# Single-residue replacements in a minibinder against Rpo6

The target was the archaeal DNA-directed RNA polymerase subunit Rpo6: MKYTRFEKARIIGARALQLSMGAPALIKIPKDVILPIDIAMLEFKEGVIPITVRRMKGKERSRSRGQL

The starting design was an 88-residue minibinder: SIVEKLYEALEAGDLKALKKYIKMEPRLKTAFDFLAKSEDGRALISNVKEIVEMIRKASPEDRKKIGKVSLQHLYFIAEEFEEEERSQ

This is the structural model for those sequences.
Amino acid sequence: MKYTRFEKARIIGARALQLSMGAPALIKIPKDVILPIDIAMLEFKEGVIPITVRRMKGKERSRSRGQL
Amino acid sequence: SIVEKLYEALEAGDLKALKKYIKMEPRLKTAFDFLAKSEDGRALISNVKEIVEMIRKASPEDRKKIGKVSLQHLYFIAEEFEEEERSQ
């Protein structure tokens, strides 16, 4: 799936926050990668991050709010 | 330093101070001024504001962790903006 640079930044930021709070990484982390933002970037490149951005009005917003 | 001020504002959950120091850091000011012009950019700004609200509700220990990641994220945003300009 193709994301704009700013959608990418939003996804990576959200994932980095999860990682900093103890979420397990979804990749094998290279020894020289320490910062959660850098780990999230690698996860993004691998396409394994389950987070999506909202691009549609109405439908996805309602589900996201209700599930939290 | 301005970087220390940004971190202090993030750790404190002080959105007003954060906005002030973003304007004082040239890379962040340029990036955020650009972000404000588009729907995608405003969504990212909104996400940053949500993180500040989360910091306000967090324990002191969690504020330090979230603040550090948020500072890194601000400069990641600046880097993505700079990459966008180079691609043009």
């Amino acid at each position: 799936m193709k994301y704009t640079r700013f959608e990418k930044a939003r996804i990576i930021g959200a994932r980095a926050l999860q990682l900093s709070m103890g979420a397990p990484a979804l990749i094998k982390i290279p020894k020289d990668v320490i910062l959660p933002i850098d780990i999230a970037m690698l996860e993004f490149k691998e396409g394994v991050i389950p987070i999506t951005v909202r691009r549609m009005k109405g439908k996805e917003r309602s589900r996201s709010r209700g599930q939290l | 330093s301005i970087v220390e001020k940004l971190y202090e504002a993030l750790e404190a959950g002080d959105l007003k101070a954060l906005k002030k120091y973003i304007k004082m850091e040239p890379r962040l000011k340029t990036a955020f001024d650009f972000l404000a012009k588009s729907e995608d950019g405003r969504a990212l700004i909104s996400n940053v504001k949500e993180i500040v609200e989360m910091i306000r509700k967090a324990s002191p220990e969690d504020r330090k962790k979230i603040g550090k990641v948020s500072l890194q994220h601000l400069y990641f945003i600046a880097e993505e903006f700079e990459e966008e300009e180079r691609s043009q």

The site was largely helical. Its nonpolar surface included target Phe6, Ala9, Ile12, Leu17, Met21 and Ile37, accompanied by the basic Arg5, Lys8 and Arg10. The binder met it with helices 3, 4 and 5. All structures and binding outcomes described here were computed, not measured.

Each variant carried one replacement in the baseline, the best design so far, and a replacement was kept only where stated.

## 1. Q72H

Histidine replaced binder Gln72, which lay in helix 5 against target Leu35 and Ile37. The variant was predicted to bind more weakly than the baseline. No reliable bound arrangement emerged, but a rigid ring may have fitted less readily than flexible glutamine.

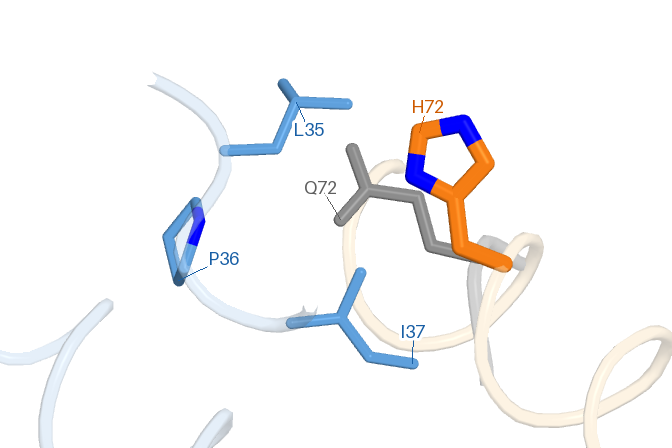
Q72H, with the old side chain in gray, the new one in orange, and target Leu35, Pro36 and Ile37 in blue. In every panel, a dashed line is a polar contact in that particular model; the description keeps to bonds found in a majority of the models.

## 2. L35E

In helix 3, binder Leu35, which touched target Phe6, became glutamate. The predicted result was a loss in affinity. The complex could not be modelled with confidence; placing a charge against the nonpolar ring was plausibly unfavorable.

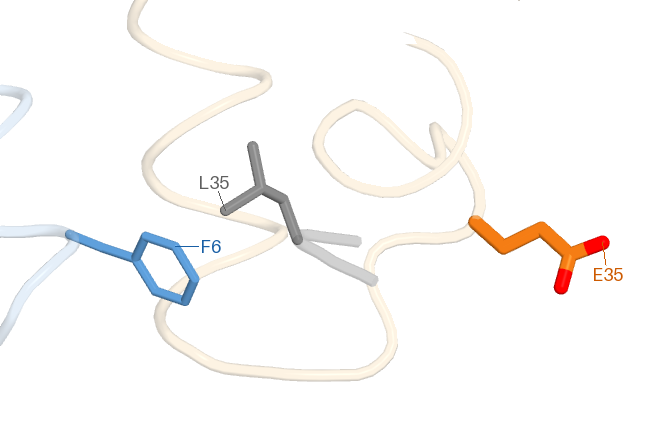
L35E beside target Phe6, with the variant laid onto the earlier design's pose.

## 3. I66M

Binder Ile66, resting on target Leu17 and Met21 from helix 5, was changed to methionine. The variant was expected to bind far more tightly and became the baseline. Met66 kept both partners, while binder Asp40 gained contact with target Phe6. The longer, unbranched chain may have conformed better to the same hydrophobic patch.

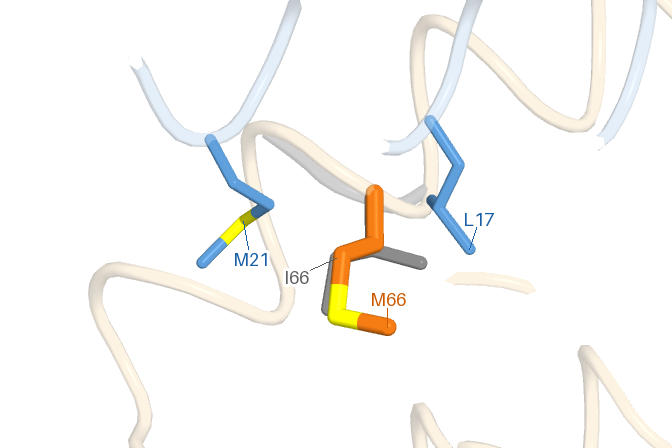
I66M with target Leu17 and Met21.

## 4. S46N

Asparagine replaced binder Ser46, a helix 4 residue without persistent target contact. Relative to the baseline, S46N probably bound about the same in the model. Asn46 also formed no lasting contact, consistent with a mild polar exchange outside the interface.

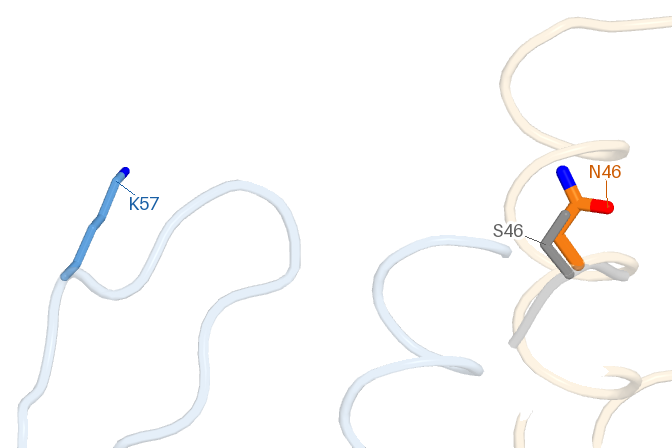
S46N with target Lys57.

## 5. E83F

Binder Glu83 in helix 5, salt-bridged to target Arg5, became phenylalanine. This made the computed interaction neither appreciably stronger nor weaker. Phe83 found no steady partner and the pose shifted. Binder Asp40 and Ala43 lost contacts, while binder Gln72 gained a hydrogen bond to the target Ile37 backbone and binder Phe81 met target Arg5. These gains may have offset the losses.

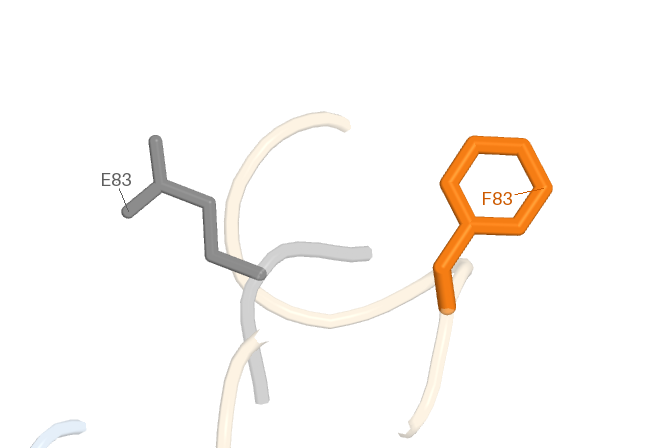
E83F, with the old binder laid onto the new pose.

## 6. V69N

Binder Val69 in helix 5, seated among target Ala16, Leu17, Ser20 and Pro36, was replaced by asparagine. Predicted binding was far worse than that of the baseline. Asn69 retained only Ala16 and Ser20, and some helix 4 contacts disappeared. A polar amide was probably a poor match for this mostly nonpolar surface.

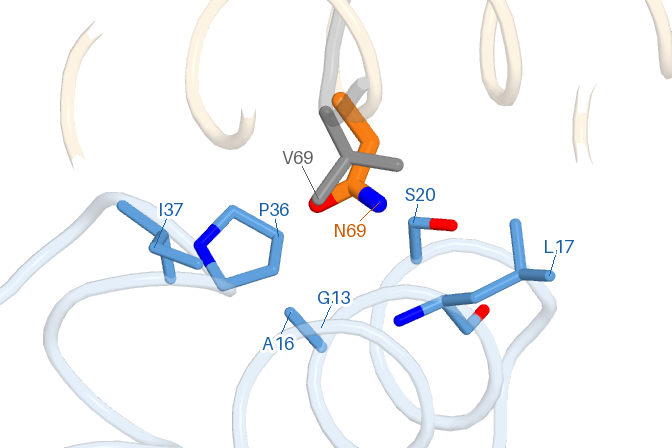
V69N among target residues including Ala16, Leu17, Ser20 and Pro36.

## 7. R42Y

Tyrosine replaced binder Arg42, which had no regular target partner from its place in helix 4. The variant was predicted to bind far more weakly than the baseline. It yielded no dependable pose, and the contacts did not explain the loss.

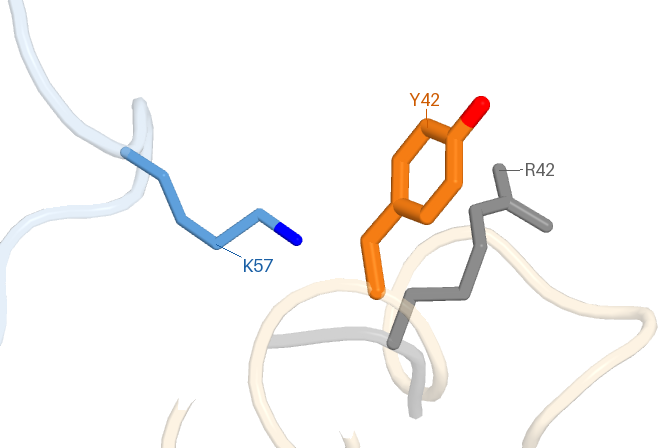
R42Y with target Lys57, the variant laid onto the earlier design's pose.

## 8. F34V

Binder Phe34 in helix 3, which lay against target Phe6, was shortened to valine. The prediction was a large loss in affinity. Val34 made no consistent target contact, presumably being too short to reach the ring.

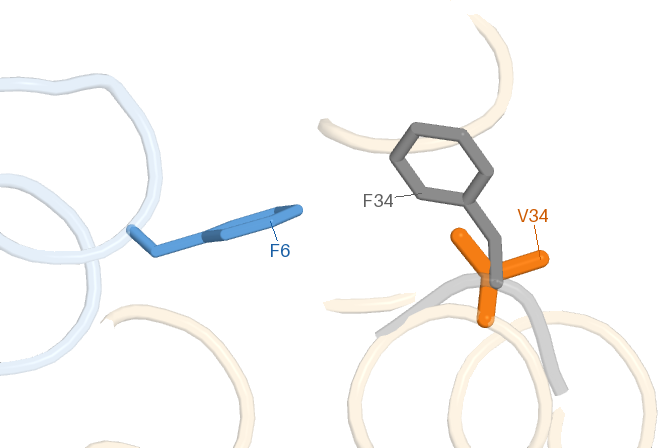
F34V with target Phe6.

## 9. F34M

The same binder Phe34, partner to target Phe6, was next changed to methionine. This variant was expected to bind less tightly than the baseline. Met34 did not hold the contact, and binder Asp40 and Ala43 also lost interactions. The penalty was smaller than with valine, but together the variants suggested that hydrophobicity alone could not substitute for the ring.

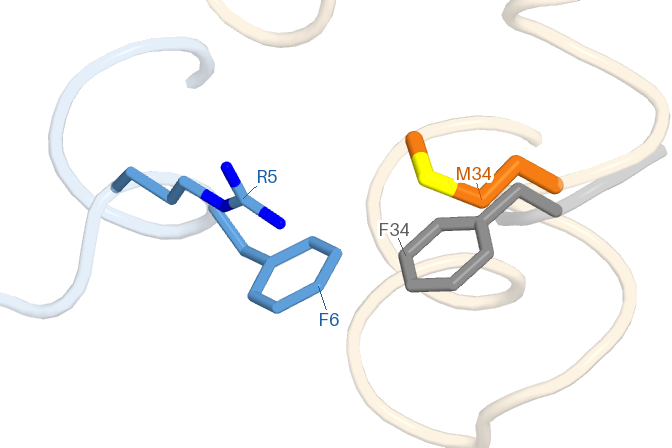
F34M with target Arg5 and Phe6.

## 10. E80A

Alanine replaced binder Glu80, which formed salt bridges from helix 5 to target Arg5 and Lys8. Relative to the baseline, E80A was modelled as binding far worse. Its placement on the target was uncertain; removal of the carboxylate serving these basic residues was the likely cause of the loss.

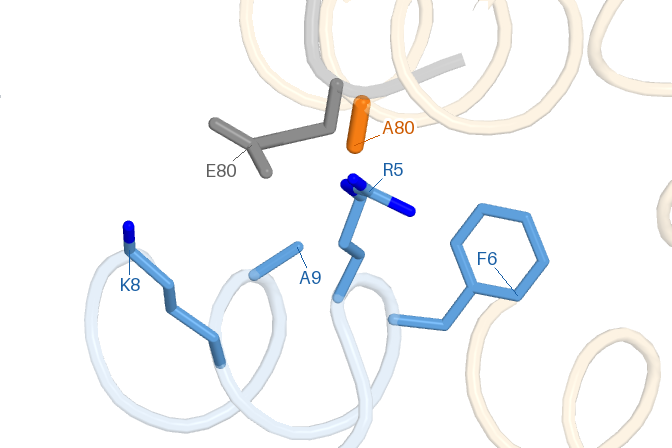
E80A with target Arg5, Phe6, Lys8 and Ala9.

## 11. V69A

Binder Val69, in contact with target Ala16, Leu17, Ser20 and Pro36, was trimmed to alanine. This weakened the predicted interaction. Ala69 only grazed Ala16 and Ser20, and binder Glu83 lost its salt bridge to target Arg5. The position appeared to need nonpolar bulk, with a small residue costing less than polar asparagine.

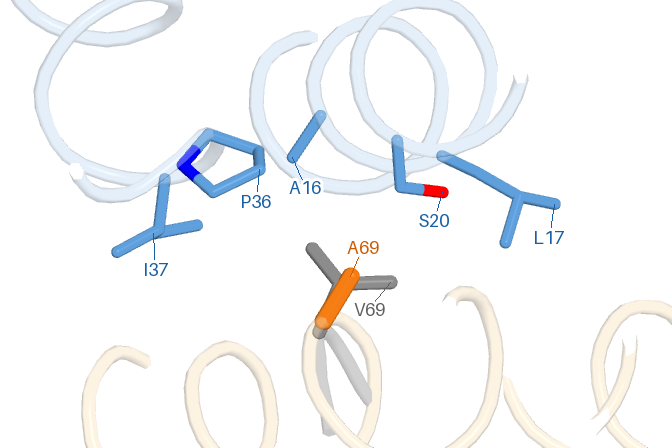
V69A with target Ala16, Leu17, Ser20, Pro36 and Ile37.

## 12. R42E

Glutamate reversed the charge of binder Arg42, which lacked a stable target contact. Computed binding was on par with that of the baseline. Glu42 was likewise unengaged, so loss of positive charge was unlikely to explain the earlier tyrosine result.

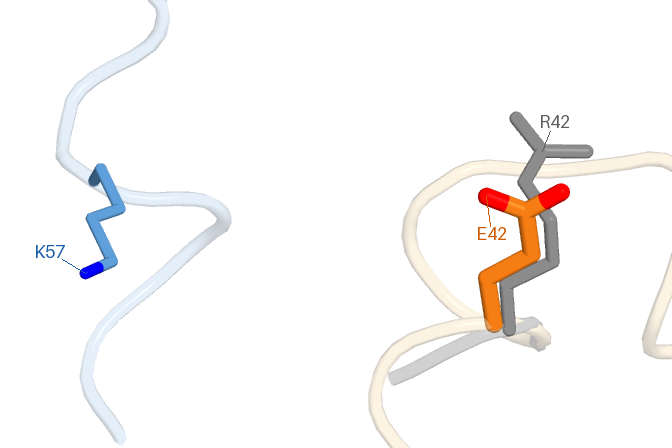
R42E with target Lys57.

## 13. F76E

Binder Phe76 in helix 5, covering target Ala9, Ile12, Ile37 and Met41, became glutamate. The variant was predicted to bind much more weakly than the baseline. No trustworthy complex was obtained. Burying a carboxylate in this hydrophobic patch would probably have stripped away its water without supplying a countercharge.

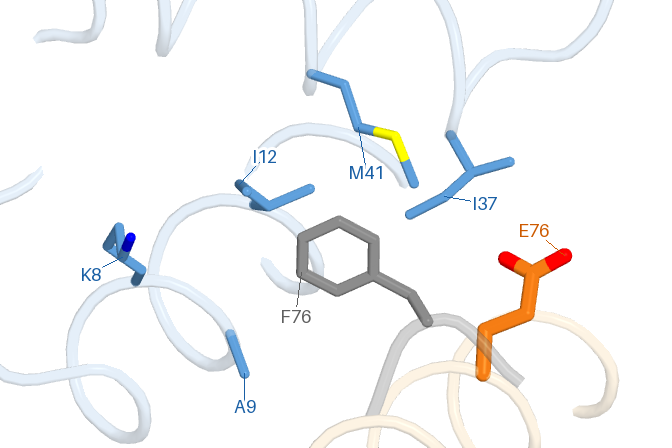
F76E with target Lys8, Ala9, Ile12, Ile37 and Met41.

## 14. Q72M

Methionine replaced binder Gln72 beside target Leu35 and Ile37. The calculation pointed to a loss in affinity. Met72 touched both residues, while binder Glu80 and Phe81 gained contacts with target Arg5 and helix 4 lost others. No clear cause emerged, although the histidine and methionine results together hinted at a preference for glutamine's flexible amide.

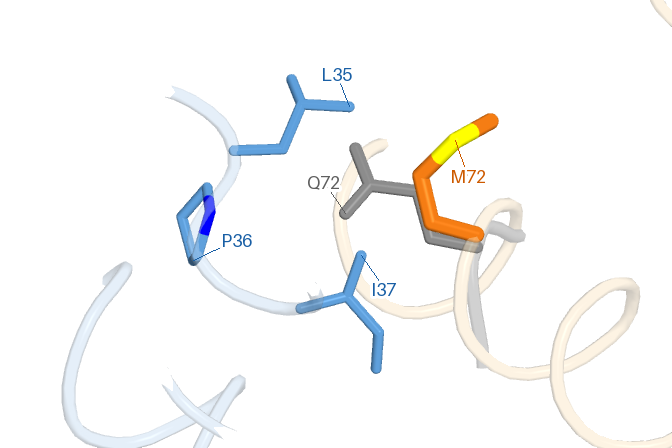
Q72M with target Leu35, Pro36 and Ile37.

## 15. F81A

Binder Phe81 in helix 5, which leaned on target Phe6, was reduced to alanine. The variant was expected to bind more tightly and became the baseline, retaining I66M. Ala81 scarcely reached Phe6, but binder Glu84 now packed against that ring instead of target Arg5. Binder Ala43 and Met54 lost their contacts with target Arg10 and Leu17, respectively. Removing the bulky side chain may have relieved crowding around Phe6.

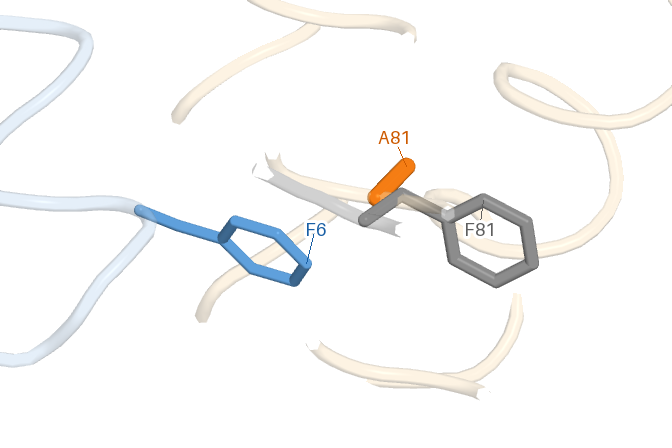
F81A with target Phe6.

## 16. F76Y

Tyrosine replaced binder Phe76, which now contacted target Ala9, Ile12 and Met41. Relative to the baseline, F76Y was predicted to bind about equally well. Tyr76 kept these partners and added target Ile37, suggesting that the ring sustained the packing and the hydroxyl was tolerated.

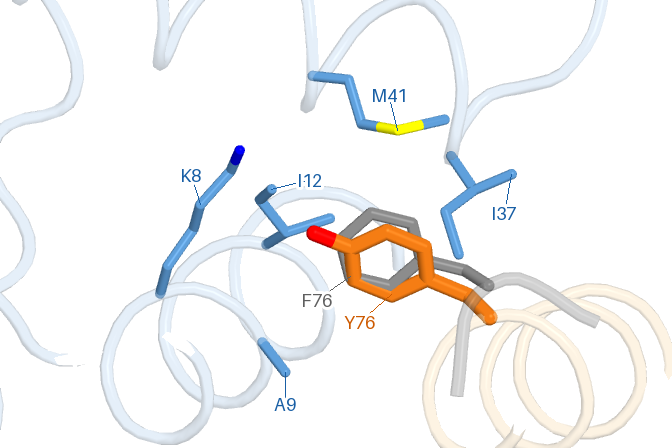
F76Y with target Lys8, Ala9, Ile12, Ile37 and Met41.

## 17. D40N

Binder Asp40 in helix 4 became asparagine. The aspartate had hydrogen-bonded to target Thr4, touched target Phe6 and lain near the like charge of target Glu7. The replacement made the modelled interaction weaker. Asn40 kept only the Phe6 contact, so losing Thr4 may have outweighed any relief from repulsion, although E83F had lost the same hydrogen bond without a net penalty.

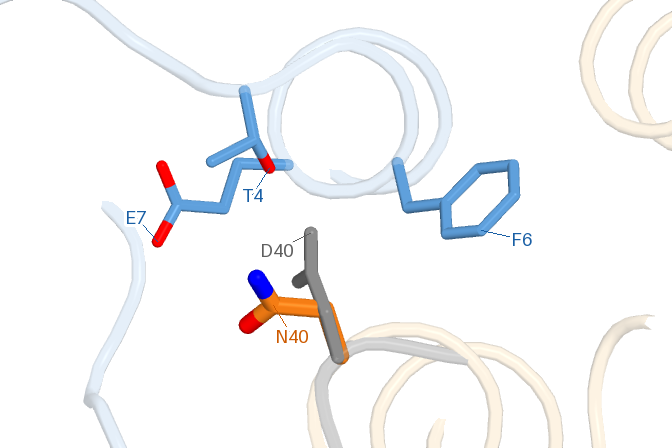
D40N with target Thr4, Phe6 and Glu7, the old binder laid onto the new pose.

## The final design and the preferences of the site

The best design carried I66M and F81A. Its interface was modelled with confidence, and it was predicted to bind far better than the start.

Its sequence was: SIVEKLYEALEAGDLKALKKYIKMEPRLKTAFDFLAKSEDGRALISNVKEIVEMIRKASPEDRKKMGKVSLQHLYFIAEEAEEEERSQ

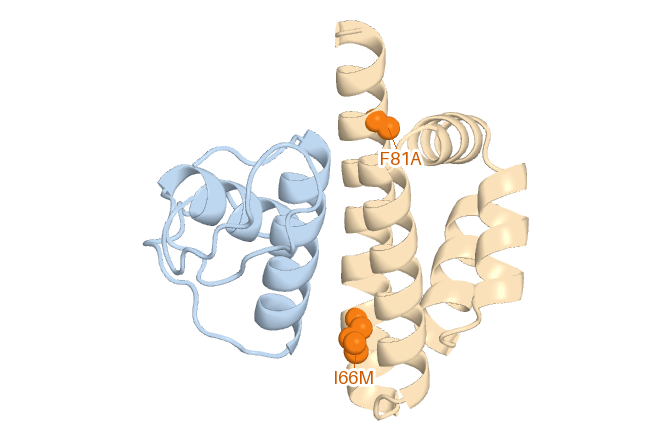
The final complex, with the target in pale blue, the binder in pale orange, and side chains differing from the start as orange spheres.

The predictions favored closely fitted nonpolar side chains along binder helix 5: methionine at 66 against target Leu17 and Met21, valine at 69 against target Ala16 and Pro36, and phenylalanine or tyrosine at 76 over target Ala9, Ile12 and Met41. Around target Phe6, they favored binder Phe34 and Leu35, with alanine preferred to another ring at 81.

Among polar binder residues, they favored Glu80 facing target Arg5, Asp40 beside target Thr4, and Gln72 against target Leu35 and Ile37. Binder Leu44 and His73 also lined the interface but were never varied, while positions 46 and 83 tolerated the replacements tried. The changes to avoid, on these predictions, were an acidic residue at binder 35 or 76, a polar or smaller residue at 69, removal of the ring at 34 or the carboxylate at 40 or 80, and tyrosine at 42.